# Mutating a minibinder against a Rhizobium acyl-CoA transferase

The target was an acyl-CoA transferase from an unclassified Rhizobium.

Target sequence: MADNEHAIIQLRKAIERRLRDGVEGLVSIVPALRADRDFQSNEFPLVVIQIAETVGPVTEGPSRGKAKKRSIVAAIQIAQIGDPDDGEEALAEFQTKVEAVLDSDPPVLRGVKNWFHAQTSPTAGSPQAGVAEKTLTYTCTILTAPGRADIIL

Starting binder sequence: SEEDFELPIRNSDGEVIAKVKRRGNKIIADLAKPKYALIILALVFMALKDGQAVQITLEKRPDSVIVRLGDGEAYEIKLDPDSRRFEFDLRPLN

Folding the sequences together gives this model.
């Protein structure tokens, strides 16, 4: 948790660390900027993380009106390769490990509120044979100090 | 109306991935790419619920998607054919 990084970057890195430390067999965590490509077979199983936020005022408590309330979605795309046409079972096994890690106590990052697995997309096929993918959507709230998006309250 | 707004949404890399607008009782999202639909939809409903942890279920229809929230509310999301824009009414279906 670097004090000089934006809260969203702190969250992304915390998710990455949790996954690398806890998901047995995870090979690649791919930046969203570099995810619009075909992946090599030796990169699977992999995760792509994209995080988006909206920002509003804090309306209650001592930081009311000055701190920022960040509503956040972390889209955790998971992908796995198996034998041709059977990647769905391999993906489900990988998904089980990812969820166990991300849903563990304590939450992925200290100060994150309401970390919650809100939605899972249906399994989708990929143009690449044997590859299946889906997205696990997590939601949370982070409060940051007045004028300091790098300070999580 | 006084509650109308237009808000750019950025991802963690600083890229604008959508513009979300309110016009009366409609929410309209213009997406930079079709692949951003899911993350923006989830973000909009999370914001609508003031950050509360709410389950989100999507039911695909021929020309729309039904979003059902864990608190019982449901919304019909109309998605343009090119998947670059969706809209819905803030008044729930039920």
């Amino acid at each position: 948790m670097a004090d000089n990084e934006h809260a969203i970057i702190q969250l992304r890195k915390a998710i990455e660390r949790r996954l690398r430390d806890g998901v047995e067999g995870l090979v690649s965590i791919v930046p969203a900027l570099r995810a619009d490509r075909d992946f090599q077979s030796n990169e699977f199983p992999l995760v792509v993380i994209q995080i988006a936020e909206t920002v509003g005022p804090v309306t209650e408590g001592p930081s009311r009106g000055k701190a920022k309330k960040r509503s956040i979605v972390a889209a955790i795309q998971i992908a796995q390769i198996g034998d041709p046409d059977d990647g769905e079972e391999a993906l489900a096994e990988f998904q089980t490990k990812v969820e166990a890690v991300l849903d563990s106590d304590p939450p992925v990052l200290r100060g994150v509120k309401n970390w919650f697995h809100a939605q899972t997309s249906p399994t989708a096929g990929s143009p690449q044979a044997g590859v299946a993918e889906k997205t696990l959507t997590y939601t949370c709230t982070i409060l940051t100090a007045p004028g300091r998006a790098d300070i999580i309250l | 109306s006084e509650e109308d707004f237009e808000l750019p949404i950025r991802n963690s890399d600083g890229e604008v991935i959508a513009k979300v607008k309110r016009r009366g009782n409609k929410i309209i999202a213009d997406l930079a790419k079709p692949k951003y639909a899911l993350i923006i939809l989830a973000l909009v409903f999370m914001a609508l619920k003031d950050g509360q942890a709410v389950q989100i279920t999507l039911e695909k229809r021929p020309d729309s998607v039904i979003v059902r929230l864990g608190d019982g509310e449901a919304y019909e999301i109309k998605l343009d054919p090119d998947s670059r824009r969706f809209e819905f009414d803030l008044r729930p279906l039920n």

All structures and binding outcomes here were computed, and none was measured.

## Asp13 to Lys

The predicted change in binding for Asp13 to Lys was a large decrease. Both versions of this binder loop residue rested against target Leu33, so the contacts did not explain the loss. The reversal of charge may have been unfavorable.

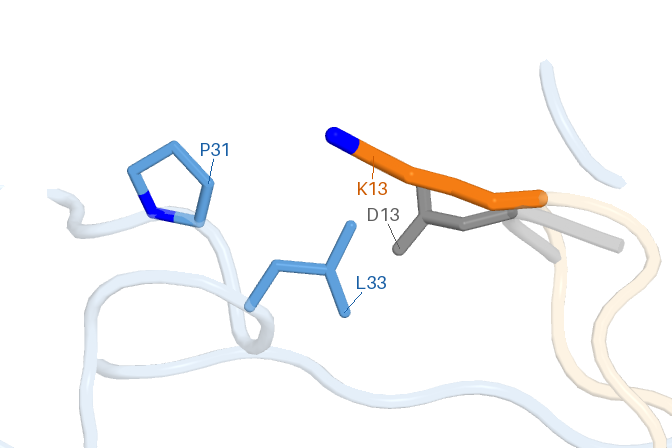
Asp13 to Lys, with the old side chain gray, the new one orange, and target Pro31 and Leu33 blue. The close-ups each come from a single predicted structure, whose polar contacts are dashed; the text follows the consensus of the predictions, so the two can differ.

## Glu15 to Phe

When Glu15 to Phe was modeled, the complex was about as stable as before. The aromatic ring brought this loop position into fuller contact with target Leu33, while target Gln50 exchanged contact with binder Tyr36 for a hydrogen bond with binder Asn11. The mutation was not kept.

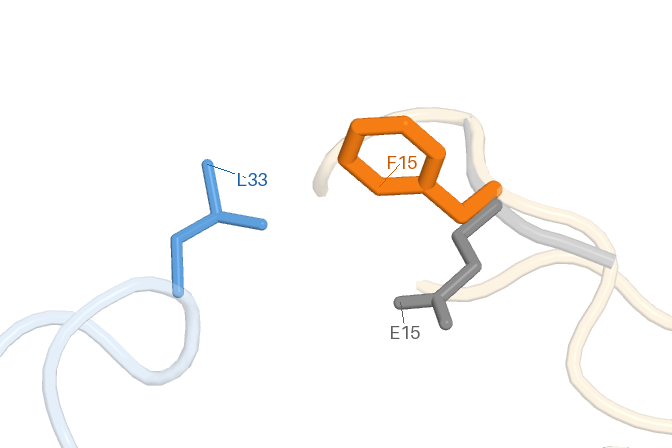
Glu15 to Phe beside target Leu33.

## Ser12 to Pro

Ser12 to Pro was predicted to make the binder less potent. Proline lay against target Ile8 and Ile51 but lost serine's backbone hydrogen bond with the latter. Its ring may have constrained the loop unfavorably. The starting design remained the running best.

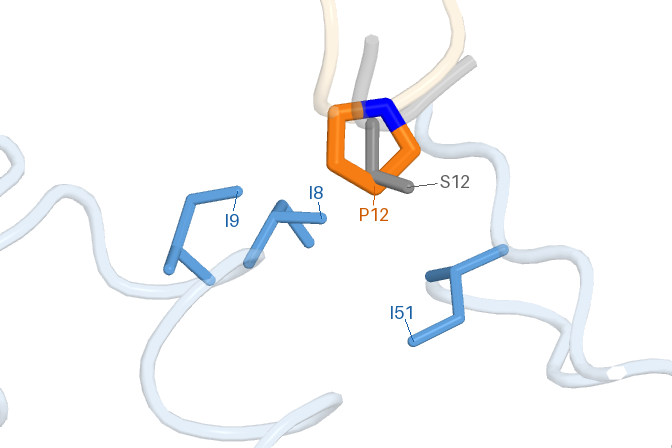
Ser12 to Pro with target Ile8, Ile9 and Ile51.

## Met46 to His, Ala53 to Pro, Val54 to Ile

With Met46 to His, Ala53 to Pro and Val54 to Ile, the binder's modeled hold tightened. In the binder helix, His46 kept most of methionine's contacts and added a hydrogen bond to the backbone of target Cys140. In the following loop, Pro53 reached target Asn114 as well as Phe116, while binder residue 54 stayed peripheral. All three mutations were carried forward, their separate contributions unresolved.

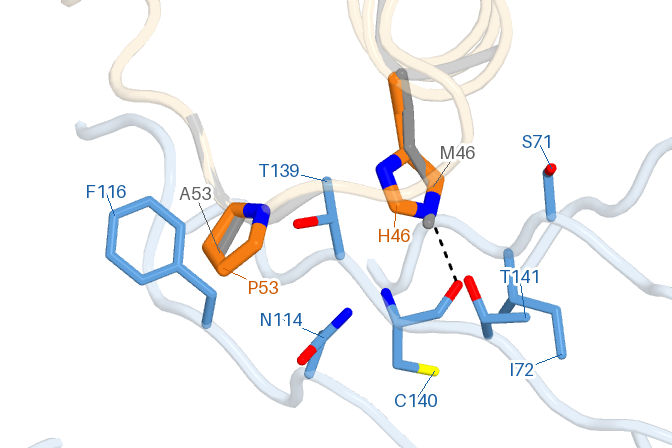
Met46 to His and Ala53 to Pro, with target residues including Asn114, Phe116 and Cys140.

## Ser12 to Thr

The computed effect of Ser12 to Thr was an increase in binding. Threonine touched target Ile8, Ile9 and Ile51, although the backbone hydrogen bond with Ile51 disappeared. Its extra methyl group plausibly suited this nonpolar patch. Binder Pro8 and His46 also gained hydrogen bonds to target Thr54 and Thr141, respectively. This candidate became the running best.

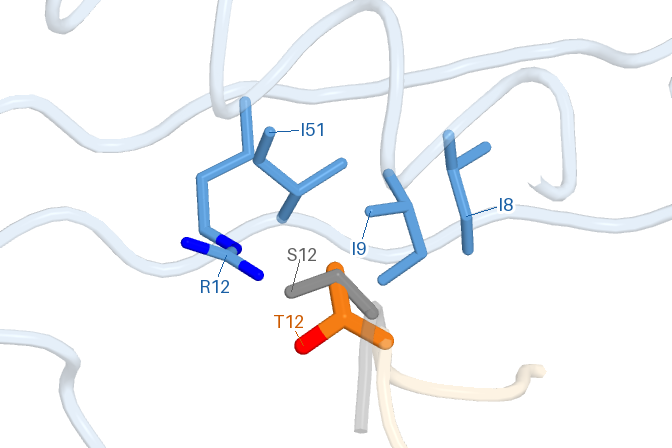
Ser12 to Thr among target Ile8, Ile9, Arg12 and Ile51.

## Leu7 to Asn, Arg10 to Tyr, Thr12 to Ile, His46 to Gly

When Leu7 to Asn, Arg10 to Tyr, Thr12 to Ile and His46 to Gly were modeled, the complex was greatly destabilized. Binder residue 7 stayed marginal, and Tyr10 and Ile12 bonded to the target backbone. Lacking a side chain, binder Gly46 lost every contact histidine had made, a likely cause that this candidate did not isolate.

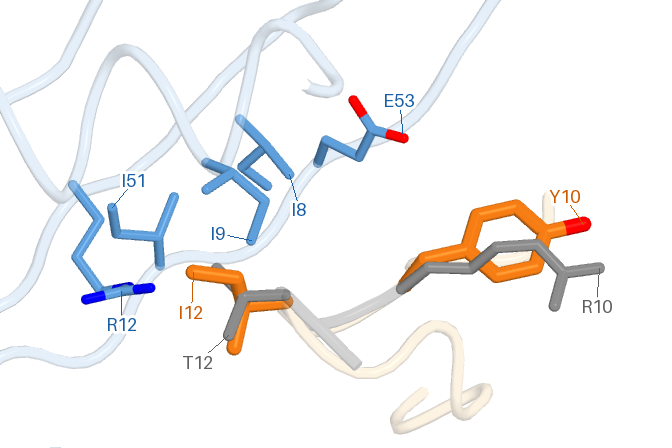
Thr12 to Ile and Arg10 to Tyr, with target Ile8, Ile9, Arg12, Ile51 and Glu53.

## Asp13 to Tyr

Asp13 to Tyr left the binder with lower predicted affinity than the running best. Where aspartate had only grazed target Leu33, tyrosine spread across target Arg12, Ala32 and Leu33. Binder Pro8, however, lost its backbone hydrogen bond to target Thr54, which may have helped outweigh the added contact.

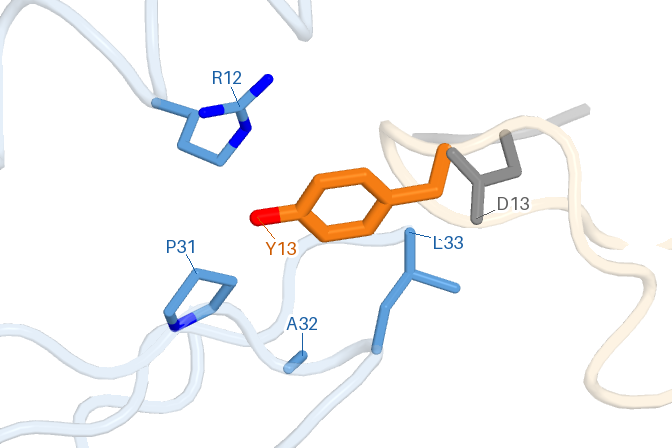
Asp13 to Tyr near target Arg12, Pro31, Ala32 and Leu33.

## Arg10 to Lys, Tyr36 to Thr, Leu43 to Ser, His46 to Asp

With Arg10 to Lys, Tyr36 to Thr, Leu43 to Ser and His46 to Asp, the predicted hold loosened sharply. The binder could not be placed reliably, so its new contacts were unknown. Small polar residues may have been poor substitutes for leucine against target Ile72 and Val73, and for histidine against target Thr139 and Cys140.

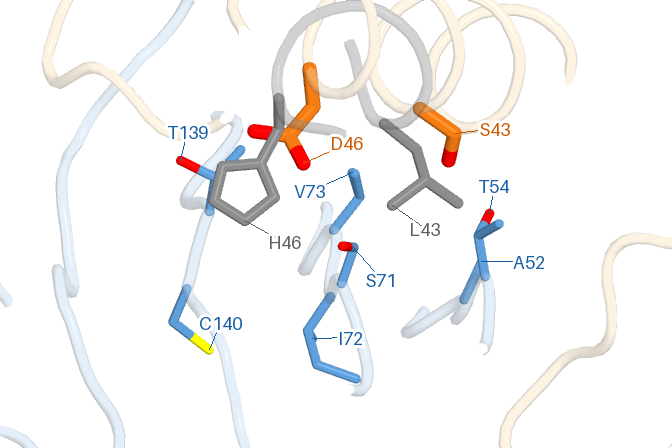
His46 to Asp and Leu43 to Ser, with target residues including Ile72, Val73 and Cys140.

## Leu58 to Ala

The predicted change in binding for Leu58 to Ala was negligible. Shortening this binder strand residue removed its contact with target Gln119, suggesting that the contact contributed little. Leucine was retained.

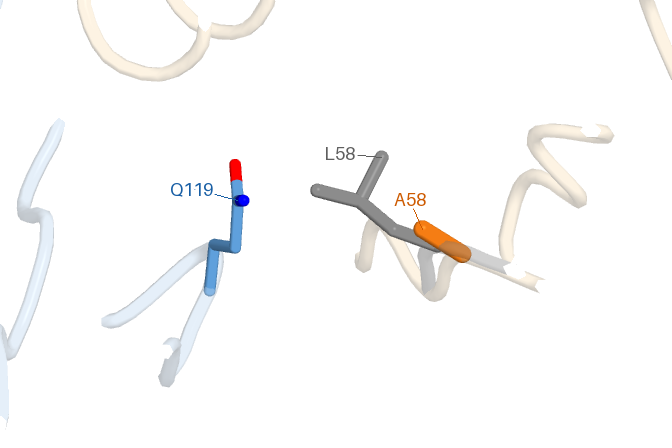
Leu58 to Ala beside target Gln119.

## Ile17 to Thr, Leu38 to Phe, Leu43 to Asn, Asp50 to Phe

Modeling Ile17 to Thr, Leu38 to Phe, Leu43 to Asn and Asp50 to Phe gave a much less stable complex. Binder Thr17 made no lasting contact, Phe38 met target Gln119 and Thr137, and binder Asn43 formed hydrogen bonds with target Thr54 and Ser71. The salt bridge to target Lys69 vanished, as did the bond from binder His46 to target Cys140. These losses, or the cost of burying a polar amide, may have outweighed the gains.

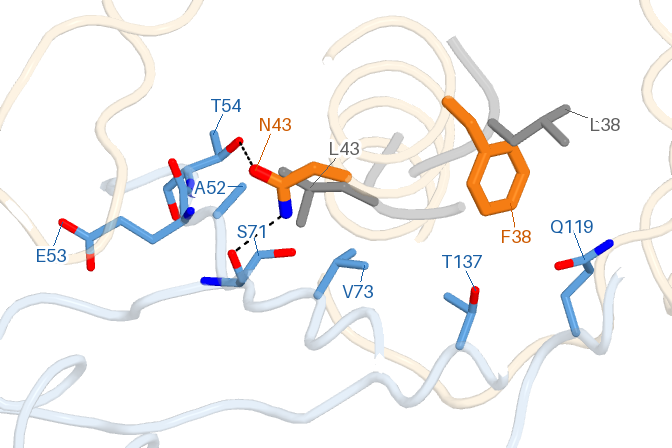
Leu43 to Asn and Leu38 to Phe, with target residues including Thr54, Ser71, Gln119 and Thr137.

## Asp13 to Asn, Ile40 to Leu, Pro53 to Ala

Asp13 to Asn, Ile40 to Leu and Pro53 to Ala were predicted to render the binder far less potent. The first two positions had little or no target contact in either form. Binder Ala53 lost proline's contact with target Asn114, and binder Thr12 left target Ile9, modest changes that did not fully explain the drop.

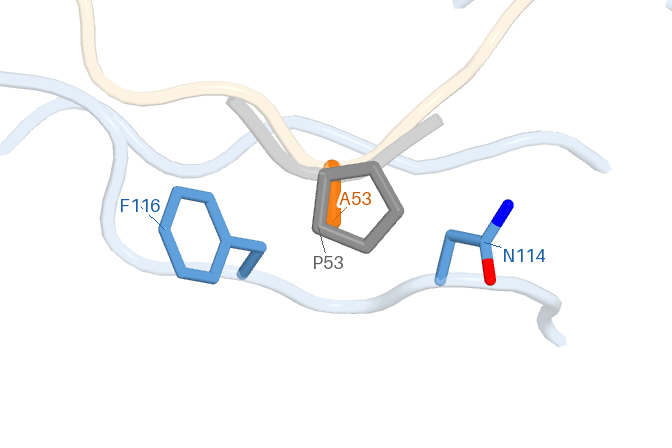
Pro53 to Ala with target Asn114 and Phe116.

## Thr12 to Leu, His46 to Met, Ile54 to Val

With Thr12 to Leu, His46 to Met and Ile54 to Val, the computed hold became far looser. Binder Leu12 added contact with target Arg12, and binder Val54 remained peripheral. Methionine covered the same surface as histidine without its hydrogen bonds to target Cys140 and Thr141. This suggested that those bonds mattered, though the other mutations could have contributed.

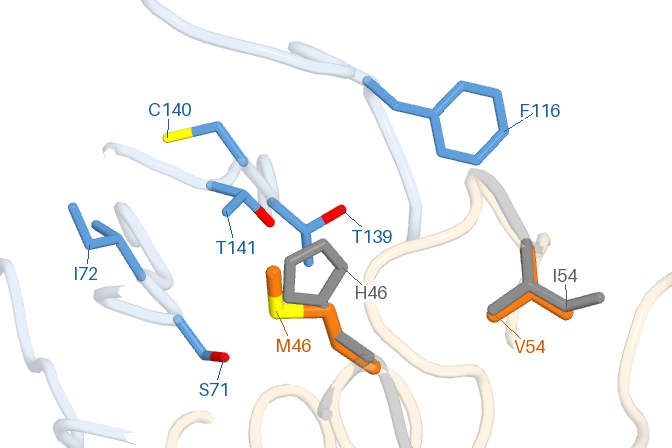
His46 to Met and Ile54 to Val, with target residues including Phe116, Cys140 and Thr141.

## Leu58 to Met

For Leu58 to Met, the computed change in binding was essentially none. The flexible, similarly sized methionine leaned on target Gln119 as leucine had. The running best was unchanged.

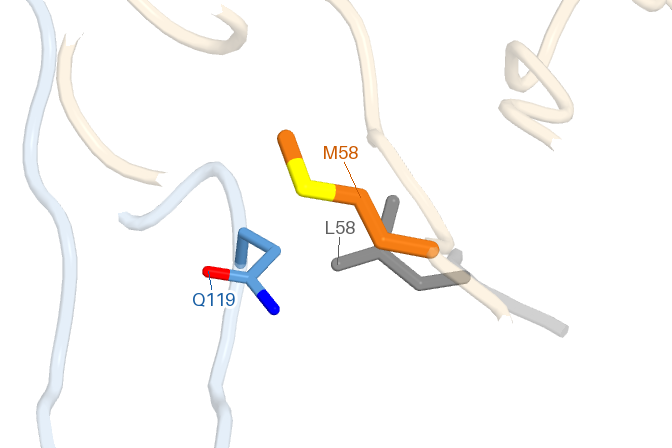
Leu58 to Met beside target Gln119.

## Leu7 to Lys, Ile9 to Val, Asp13 to Tyr, Ala47 to Met

When Leu7 to Lys, Ile9 to Val, Asp13 to Tyr and Ala47 to Met were modeled, the complex was stabilized. On the binder's first strand, Lys7 lay against target Thr54 and hydrogen-bonded to the backbone of target Val55, while binder Val9 met target Ala52. Binder Met47 reached target Thr54 from the helix, and binder Thr12 gained a backbone bond with target Ile51.

Binder Tyr13 touched target Leu33, but it had been unfavorable alone, so the gain probably depended on the other mutations. All four were carried forward.

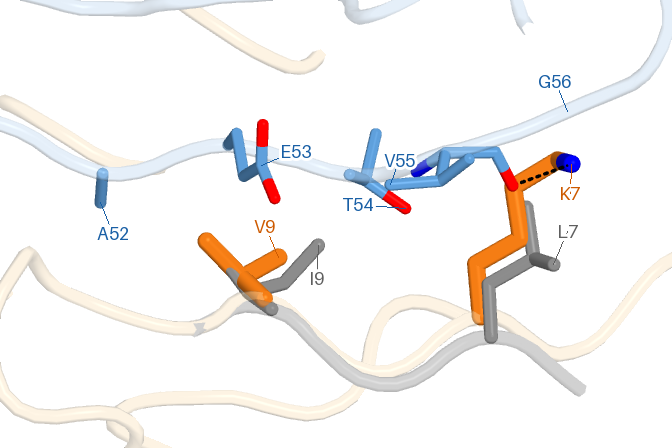
Leu7 to Lys and Ile9 to Val along target Ala52 through Gly56.

## Met47 to Lys

Met47 to Lys lowered the binder's expected potency relative to the running best. Lysine still touched target Thr54 and added Ser71, but binder Lys7 and Val9 lost their contacts. A second positive charge near target Thr54 may have unsettled the binder's first strand.

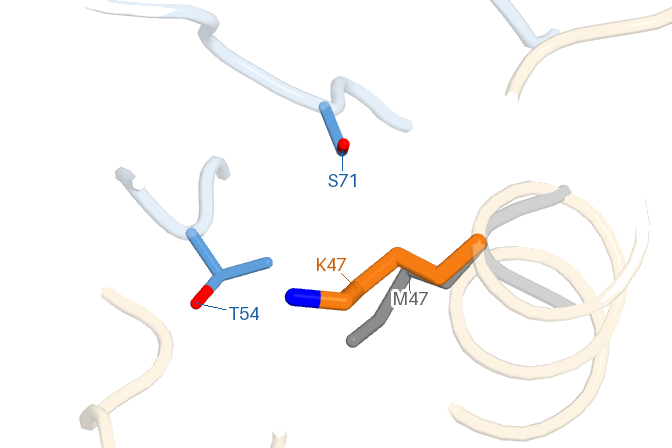
Met47 to Lys with target Thr54 and Ser71.

## Tyr36 to Leu, Leu43 to Ile, His46 to Arg, Ile56 to Met

With Tyr36 to Leu, Leu43 to Ile, His46 to Arg and Ile56 to Met, the modeled hold weakened greatly. Binder residue 36 stayed marginal. Binder Arg46 preserved histidine's hydrogen bonds, but both it and Ile43 lost contact with target Ser71. Binder Met56 kept its backbone bond with target Ala118 yet no longer nestled against that residue or target Gln119. Hydrogen bonds were apparently insufficient without a matching shape.

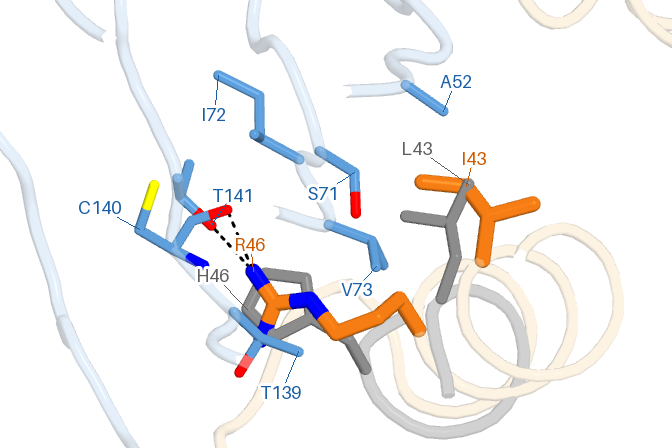
His46 to Arg and Leu43 to Ile, with target residues including Ser71, Val73, Cys140 and Thr141.

## Pro8 to Ile, Leu38 to Ile, Ile39 to Leu

The predicted effect of Pro8 to Ile, Leu38 to Ile and Ile39 to Leu on binding was roughly neutral. Binder residue 8 kept its backbone bond to target Thr54, residue 38 lost its bond to target Gln119, and residue 39 added contact with target Val73. Binder Lys7 and Val9 also lost contacts, so such losses did not always bring a penalty. The mutations were not kept.

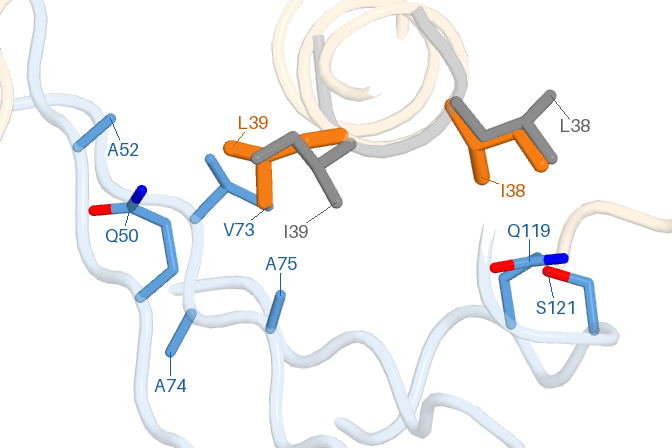
Ile39 to Leu and Leu38 to Ile, with target residues including Val73, Ala75 and Gln119.

## Tyr13 to His, Gly51 to Val, Ile54 to Pro, Leu58 to Phe

When Tyr13 to His, Gly51 to Val, Ile54 to Pro and Leu58 to Phe were modeled, the complex was strongly destabilized. Binder His13 and Phe58 preserved the earlier contacts, but Val51 lost glycine's backbone hydrogen bond to target Asn114. Valine and proline both restrict backbone geometry and may have distorted this binder loop.

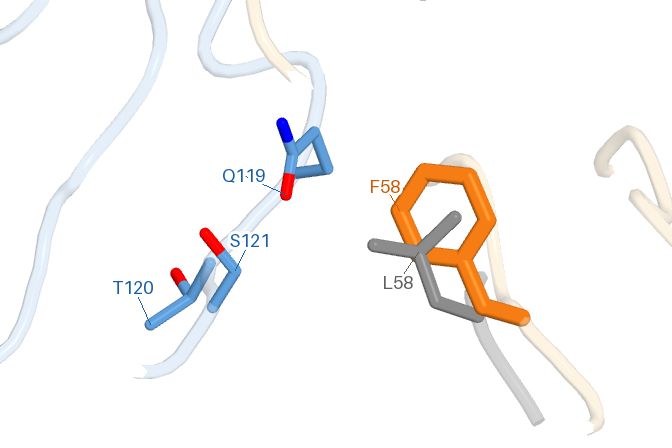
Leu58 to Phe near target Gln119, Thr120 and Ser121.

## The resulting design and what the predictions favored

The best design overall combined Leu7 to Lys, Ile9 to Val, Ser12 to Thr, Asp13 to Tyr, Met46 to His, Ala47 to Met, Ala53 to Pro and Val54 to Ile. It was predicted to bind far better than the starting design, with a confidently modeled interface.

Final binder sequence: SEEDFEKPVRNTYGEVIAKVKRRGNKIIADLAKPKYALIILALVFHMLKDGQPIQITLEKRPDSVIVRLGDGEAYEIKLDPDSRRFEFDLRPLN

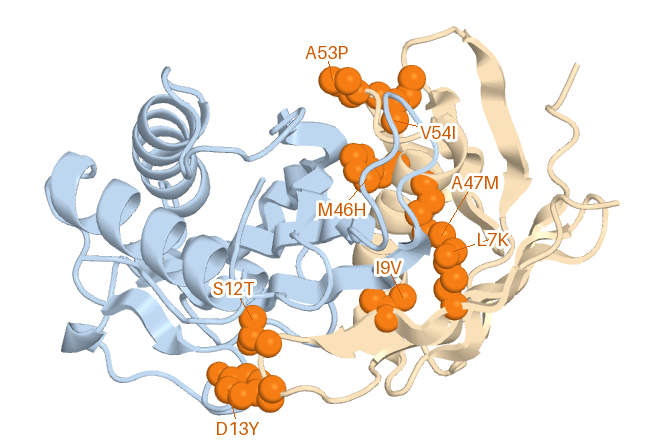
The final complex, with the target pale blue, the binder pale orange and side chains that differ from the start as orange spheres.

The predictions favored a binder that engaged the target's strands through backbone hydrogen bonds: binder residues 7 to 12 along target Ile51 to Val55, and binder Gln55 and Ile56 at target Ala118. Threonine at binder position 12, beside the target's isoleucines, was the only gain traced to a single mutation.

Other preferences rested mostly on combined mutations. In the binder helix, they were nonpolar Leu43 against target Ile72 and Val73, His46 for both fit and hydrogen bonding at target Cys140 and Thr141, and uncharged Met47 over target Thr54. In the following binder loop, they were acidic Asp50 opposite target Lys69, with Gly51 and Pro53 near target Asn114.

Binder positions 15 and 58 tolerated the single mutations tried. The predictions disfavored lysine at binder position 13 or 47, proline at 12, and combinations that put small or polar residues in place of Leu43, replaced His46 or stiffened the loop at 51 and 54.